The target is a helix-turn-helix protein from Sphingobacteriaceae: MAKKEKKEPIYRIGAILAEQGVKKEVFAGLVGVNSGTVSEWINHKGYPEASRLPKIAEVLNVNRQLLLIETKPKEGKSPAQIKTEEKETR

The starting binder is an antibody Fv: VH: QVQLVQSGSELKKPGASVRISCKASGYNFTRFPTNWVRQAPGQGLEWMGWIAAFIGETTYAQAFTGRFVFSLDTSVNTAYLQINSLEAGDTAVYYCARDPRFGTTYFAYWGQGTLVTVSS VL: QSALTQPPSASGSPGQSVTISCTGTSSDIGGYDYVSWYQQHPGSAPKLIIYEVSKRASGVPDRFSGSKSGNTASLTVSGLQAEDEADYYCSSFTEGAGYVFGGGTKLTVL

Computed backbone of the complex, before any changes:
């Protein structure tokens, strides 16, 4: 069996389960996946399909954005803003 | 003051149907699955499955995937168990039950039970 | 037939201790800490007494305790009293099978 590679942490599903005291196997049943799949999400070895996010958020009773690990944007302008300003000055 | 109050006992003939109600109070009914548990006379407890209003999902234990139907009426905070094509082996007390806190693996709150007797 | 095996009966005299076993597999009791115990007096609904292997439900006296080792969970009732005469059911949550119960143990207080 091939070893699953750790992926960049994107979703905080595991943290929410721990905060709420929801057992992994109960959550798996409510979402309609096996607990091995939930373990992969918790351990950042797999991501839920985007189409599952509404159900996951409803099961956990959180706004969908709370499923994401919060990050800060880099300071300064986005690349798109820079390109727009460069076009206008040229 | 979580309460689960079930409908009264039923006496039915084989081939008939029955619908048992479980009226919930003292909590947000739509946020907790309602579980059904059967106990045949002199026998142990059997988990039948659960229904969850907040996700519109129903799960039946394998032995109960046929003639047993769970449903809800959220306007009156009531869960229902319907048993179709009753057989003598369906004679049992049927309980509704709820976990004490969402996402746990045990039942702290139980209805009083509904005896269904199936006799020719 | 139950997924978890309990002795059909157990007995003890007032003041003694009795232990009721509940044997499953590595897929339930052995693999998870989801064992619960329920007490049921005749004509009444089951009452939760132990959850998550060893935690007592609210209002349950200290003489009730739970443990597990390998695939076997145990409920110990010490200082037996007449009101402890009841049926006792273990349960576990398992992936794929949901909630499963033991067959029950009738505890008699002699």
């Amino acid at each position: 069996m091939a070893k699953k590679e750790k992926k960049e942490p994107i979703y905080r599903i595991g943290a929410i389960l721990a905060e709420q005291g929801v057992k992994k196997e109960v959550f798996a049943g409510l979402v309609g996946v096996n607990s091995g799949t939930v373990s992969e999400w918790i351990n950042h070895k797999g991501y839920p399909e985007a189409s599952r996010l509404p159900k996951i958020a409803e099961v956990l009773n959180v706004n969908r954005q709370l499923l994401l690990i919060e990050t800060k944007p880099k300071e300064g302008k986005s690349p798109a803003q820079i390109k727009t300003e460069e076009k206008e000055t040229r | 003051q979580v309460q689960l109050v079930q409908s009264g006992s039923e006496l039915k003939k084989p081939g008939a149907s029955v619908r048992i109600s479980c009226k919930a109070s003292g909590y947000n009914f739509t946020r907790f699955p309602t579980n059904w548990v059967r106990q045949a006379p002199g026998q142990g407890l059997e988990w039948m499955g659960w229904i969850a209003a907040f996700i519109g999902e129903t799960t039946y234990a394998q032995a109960f995937t046929g003639r047993f139907v769970f449903s809800l009426d959220t306007s009156v905070n009531t869960a229902y168990l319907q048993i179709n094509s009753l057989e003598a082996g369906d004679t049992a007390v049927y309980y509704c039950a709820r976990d004490p806190r969402f996402g746990t693996t045990y039942f702290a709150y139980w209805g009083q039970g509904t005896l269904v007797t199936v006799s020719s | 037939q139950s997924a978890l095996t309990q002795p059909p009966s157990a007995s003890g005299s007032p003041g003694q201790s009795v232990t009721i076993s509940c044997t499953g597999t590595s897929s339930d009791i052995g693999g998870y800490d989801y064992v619960s115990w329920y007490q049921q007096h005749p004509g009444s609904a089951p009452k939760l007494i132990i959850y998550e292997v060893s935690k007592r439900a609210s209002g349950v006296p200290d003489r009730f305790s739970g443990s597990k080792s390998g695939n076997t969970a145990s409920l110990t009732v010490s200082g037996l009293q007449a009101e402890d005469e009841a049926d006792y059911y273990c349960s576990s949550f398992t992936e794929g099978a949901g909630y499963v119960f033991g067959g029950g143990t009738k505890l008699t207080v002699l």

HC and LC mark the binder's heavy and light chains, each numbered sequentially. The site has a hydrophobic centre, target Val22, Val26, Leu30 and Val59, covered by HC Trp50, Phe54, Ile55 and Phe102 and LC Phe93. Around it runs a polar rim, where target Lys23 pairs with LC Glu52, target Lys55 pairs with HC Glu57, and target Glu25 lies against LC Tyr32 and Tyr34. All structures and binding outcomes here are computed rather than measured.

The first variant changes HC glutamate 57 to histidine, HC phenylalanine 102 to leucine and LC glutamate 95 to lysine. The starting design, our reference, is the better predicted binder of the two. In it, HC Glu57 makes its salt bridge, HC Phe102 covers target Val22, Leu30 and Val59, and LC Glu95 hydrogen-bonds to target Ser35. The variant cannot be placed reliably, and any of the substitutions could be responsible.

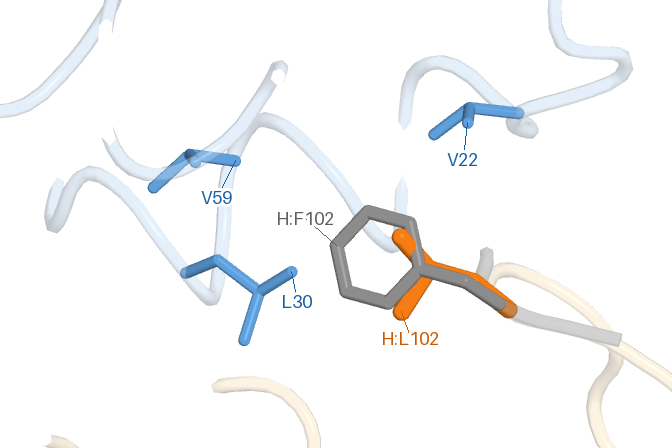
HC phenylalanine 102 to leucine beside target Val22, Leu30 and Val59, with the old side chain gray, the new one orange and the target blue. These views use one predicted model apiece and draw its polar contacts as dashes; the text counts only contacts that most of the models share.

Changing only LC glutamate 95 to asparagine is expected to cost affinity. The glutamate hydrogen-bonds to both backbone and side chain of target Ser35, whereas the variant has no dependable pose. A shorter, neutral amide is probably a poorer partner for that serine than a carboxylate.

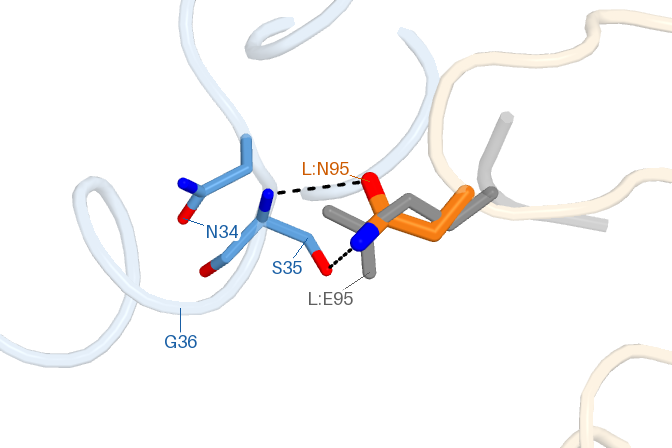
LC glutamate 95 to asparagine, with target Asn34, Ser35 and Gly36.

With HC proline 33 changed to isoleucine, predicted affinity goes up, and this becomes the reference. The CDR-H1 proline only grazes target Leu30, while isoleucine packs against it, probably burying the hydrophobic centre more fully. The gain comes even though HC Phe54 leaves that leucine and HC Arg31 trades the backbone of target Glu58 for that of Val59.

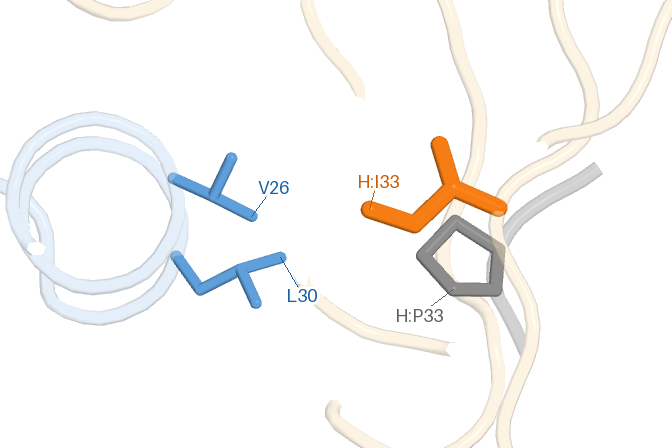
HC proline 33 to isoleucine, with target Val26 and Leu30.

HC arginine 31 to methionine gives a large loss in computed affinity. The arginine hydrogen-bonds to the backbone of target Val59 and rests against Asn61. Methionine is also long and flexible, but its side chain cannot donate that bond, which may be why no convincing pose emerges.

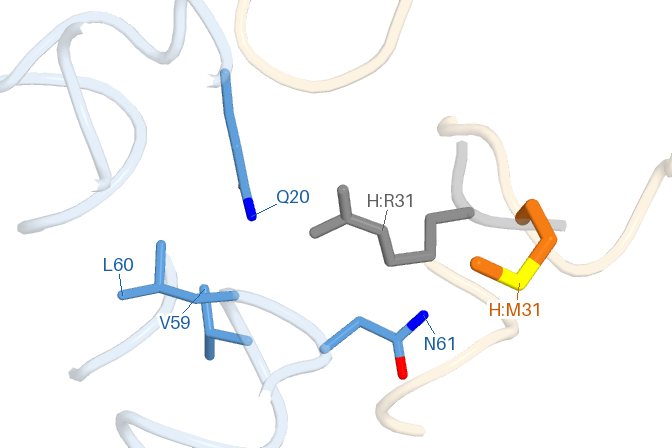
HC arginine 31 to methionine, with target Gln20, Val59, Leu60 and Asn61.

A variant combining HC phenylalanine 54 to isoleucine, LC tyrosine 34 to isoleucine and LC phenylalanine 93 to aspartate is predicted to be far looser than the reference. HC Phe54 only brushes target Glu58, but LC Tyr34 lies against target Lys23 and hydrogen-bonds to Glu25, and LC Phe93 covers target Val26. An aspartate facing a valine, near a glutamate, looks unfavorable, though the variant's pose is uncertain and the effects cannot be separated.

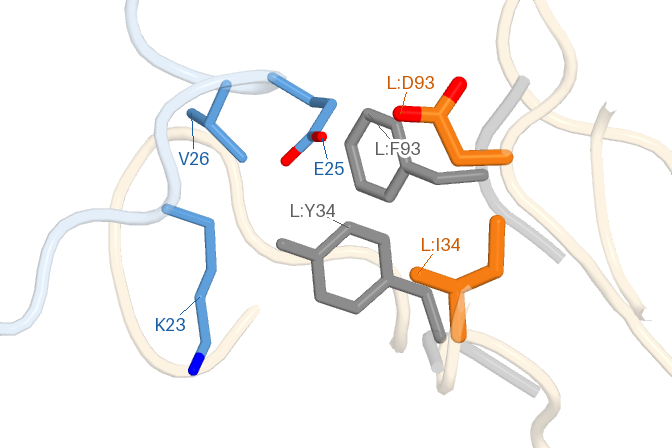
LC tyrosine 34 to isoleucine and phenylalanine 93 to aspartate, overlaid on the reference pose with target Lys23, Glu25 and Val26.

Were the binder to change HC glycine 56 to serine, LC aspartate 28 to asparagine and LC glycine 98 to methionine, modelled binding would improve. All three enter the reference. None of these positions, in CDR-H2, L1 and L3 respectively, touches the target consistently before or after, so their contacts do not explain the gain.

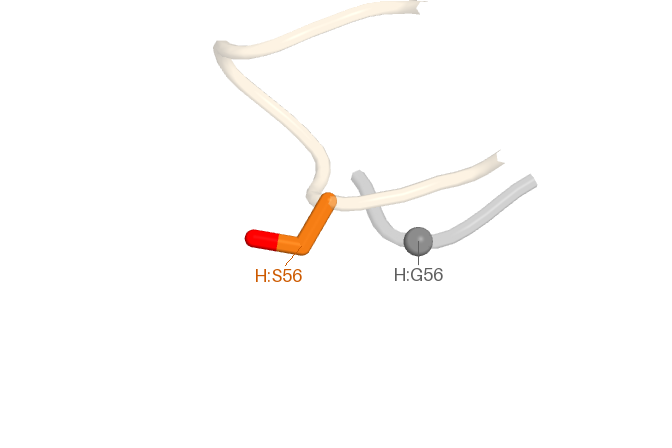
HC glycine 56 to serine, with no target residue near enough to draw.

Between the reference and a variant changing HC arginine 31 to isoleucine, LC tyrosine 34 to lysine and LC glutamate 95 to threonine, the reference is by far the better predicted binder. HC Arg31 now bonds to target Gln20 as well as the Val59 backbone, while LC Tyr34 and Glu95 hold target Glu25 and Ser35. Replacing all these rim partners together plausibly explains why the variant finds no reliable placement.

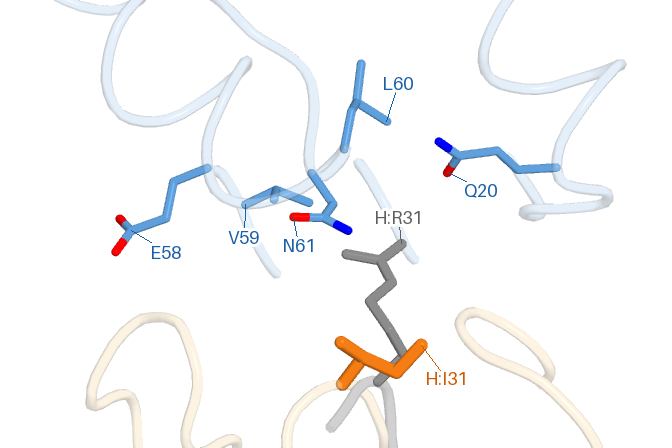
HC arginine 31 to isoleucine, overlaid on the reference pose with target Gln20 and Glu58 through Asn61.

The HC phenylalanine 32 to leucine variant is expected to gain affinity, and it becomes the reference. Neither side chain makes lasting contact with the target. An indirect effect on neighbouring HC Arg31 and Ile33 is conceivable, but that is conjecture.

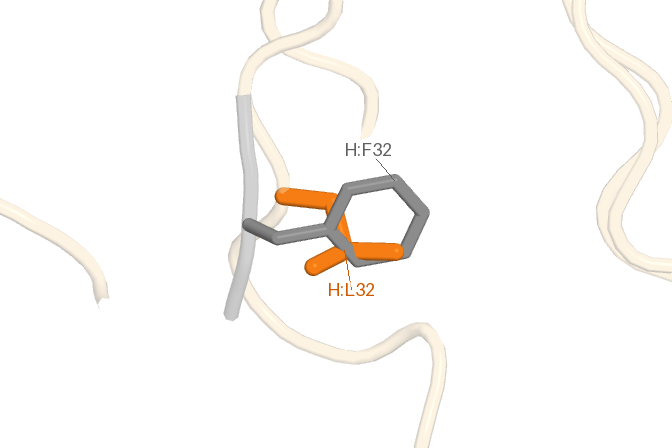
HC phenylalanine 32 to leucine, with no target residue in range.

On changing HC phenylalanine 54 to tyrosine, HC threonine 104 to phenylalanine and LC phenylalanine 93 to leucine, predicted affinity falls sharply. HC Tyr54 gains packing and a backbone hydrogen bond at target Val59, while HC Phe104 merely skims target Gly21 and Val26. However, LC Leu93 gives up target Val26, HC Arg101 loses its bond to the target Gly21 backbone, and LC Ala97 loses its hold on target Gly29. These scattered losses seem to outweigh the new bond.

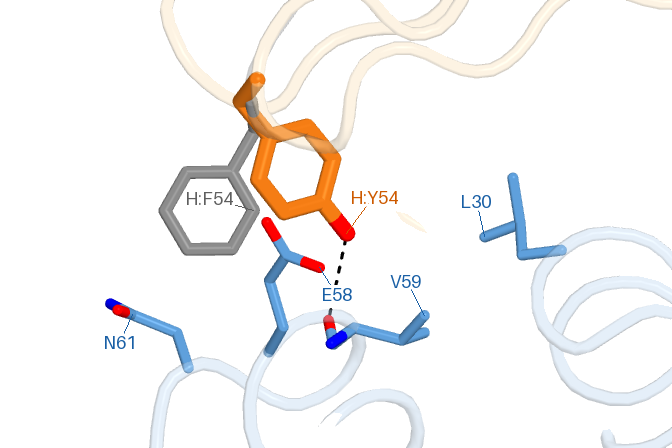
HC phenylalanine 54 to tyrosine, with target Leu30, Glu58, Val59 and Asn61.

HC proline 100 to arginine brings essentially no change in computed affinity, and the proline stays. Although this position lies in CDR-H3, neither residue engages the target steadily, so the added charge apparently finds no partner there.

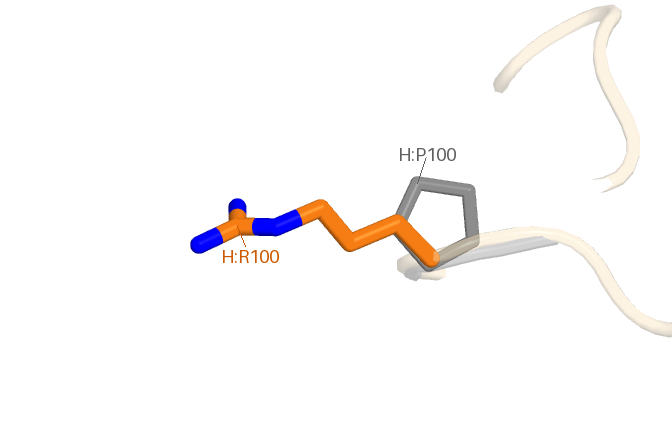
HC proline 100 to arginine, with no target residue close enough to show.

A variant with LC tyrosine 34 to phenylalanine, LC glutamate 95 to aspartate and LC alanine 97 to leucine is predicted to be about level with the reference, and is not kept. LC Phe34 preserves the ring packing but lacks the hydroxyl that bonds to target Glu25, and the shorter LC Asp95 hardly reaches target Asn34 and Ser35. LC Leu97 meets target Val26 and Leu30 instead of Gly29, while LC Phe93 comes off that valine. New hydrophobic packing may offset the lost hydrogen bonds.

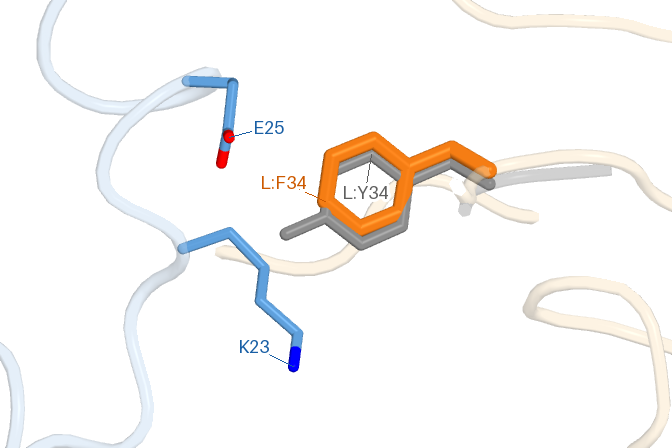
LC tyrosine 34 to phenylalanine, with target Lys23 and Glu25.

Changing HC isoleucine 33 to threonine would bring a large loss of modelled binding. Threonine no longer holds target Leu30. In addition, HC Arg31 slips off target Asn61, and LC Glu95 loses target Asn34 and the Ser35 backbone. Threonine is branched like isoleucine but smaller and polar, so, taken with the proline result, this suggests that nonpolar reach matters here.

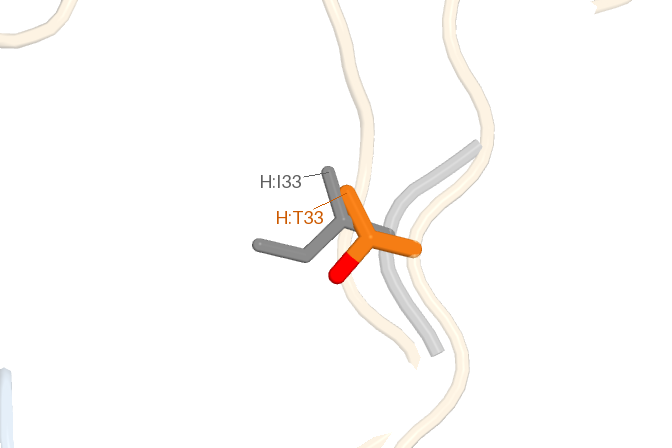
HC isoleucine 33 to threonine, with the reference overlaid on the new pose and no target residue in range.

Comparing HC asparagine 28 to threonine with the reference, neither is the better predicted binder, so the asparagine remains. Both are small polar residues without persistent target contact, which fits the indifference of this CDR-H1 position.

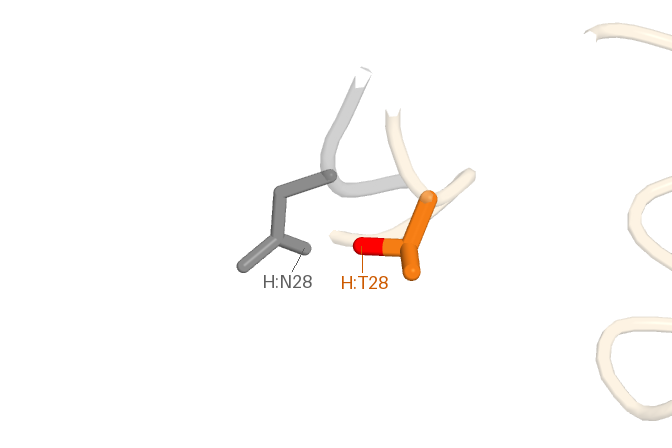
HC asparagine 28 to threonine, with no target residue near enough to draw.

The HC isoleucine 55 to lysine variant is expected to lose affinity. Isoleucine spans target Leu30, Glu58 and Val59, whereas lysine keeps only Glu58 and forms no salt bridge with it. HC Phe54 settles onto target Glu58 and Val59, but apparently cannot make up for the lost hydrophobic cover.

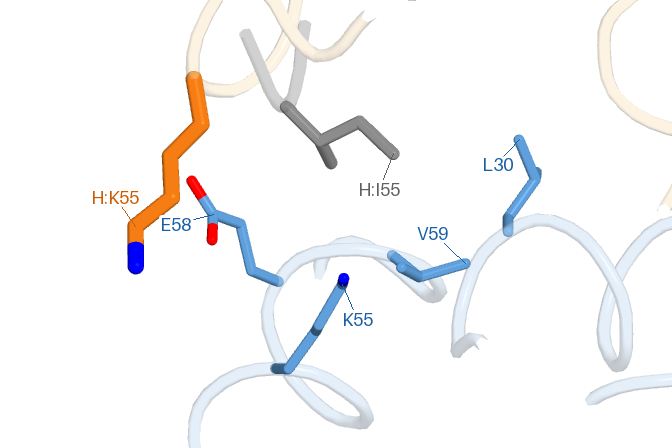
HC isoleucine 55 to lysine, with target Leu30, Lys55, Glu58 and Val59.

With HC arginine 31 to isoleucine as the sole substitution, predicted affinity drops steeply. Isoleucine keeps none of the contacts with target Gln20, Val59 and Asn61, and HC Arg101 also loses the target Gly21 backbone. As with methionine, a nonpolar side chain seems unable to replace a long hydrogen-bond donor.

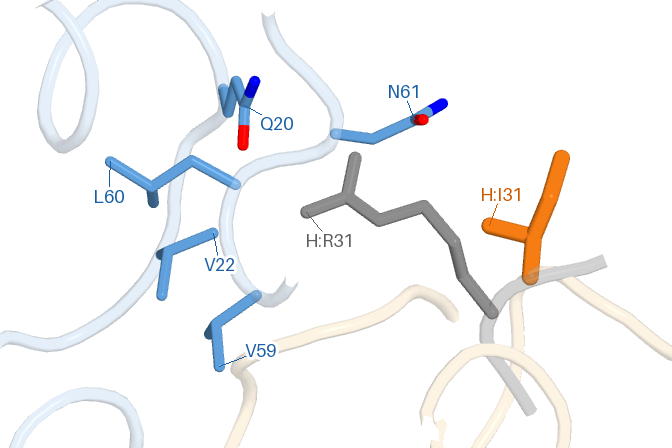
HC arginine 31 to isoleucine, with target Gln20, Val22, Val59, Leu60 and Asn61.

The best design carries HC Leu32, Ile33 and Ser56 with LC Asn28 and Met98: VH: QVQLVQSGSELKKPGASVRISCKASGYNFTRLITNWVRQAPGQGLEWMGWIAAFISETTYAQAFTGRFVFSLDTSVNTAYLQINSLEAGDTAVYYCARDPRFGTTYFAYWGQGTLVTVSS VL: QSALTQPPSASGSPGQSVTISCTGTSSNIGGYDYVSWYQQHPGSAPKLIIYEVSKRASGVPDRFSGSKSGNTASLTVSGLQAEDEADYYCSSFTEGAMYVFGGGTKLTVL

It is predicted to bind far better than the start, with moderate confidence in the modelled interface.

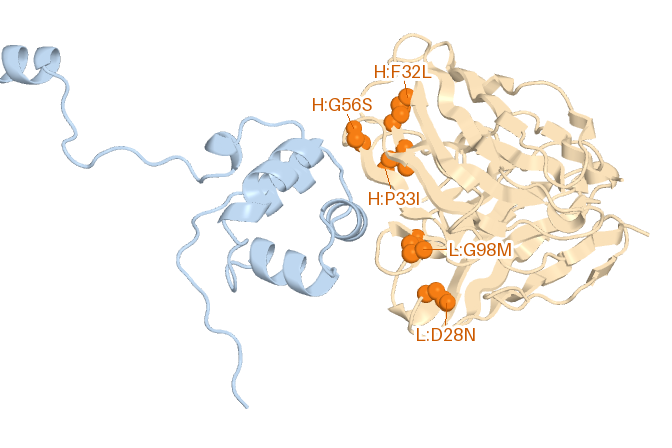
The final complex, with the target pale blue, the binder pale orange and side chains that differ from the start as orange spheres.

For this target, the predictions favor hydrophobic cover over Leu30 and Val59, with hydrogen bonds around the edge. Single substitutions make the clearest case for isoleucine at HC 33 and 55, arginine at HC 31, and glutamate over asparagine at LC 95. The model also uses aromatic rings at HC 50 and 102 and LC 32, 34 and 93, carboxylates at HC 57 and LC 52 opposite the target's lysines, and bonds from HC Arg101 and Gly103 to the target backbone, though none of these is tested alone. HC Leu32 and, as a group, HC Ser56, LC Asn28 and LC Met98 are favored without steady contact. The predictions argue against polar or charged residues at HC 33 and 55, nonpolar ones at HC 31, and giving up the carboxylate that faces target Ser35.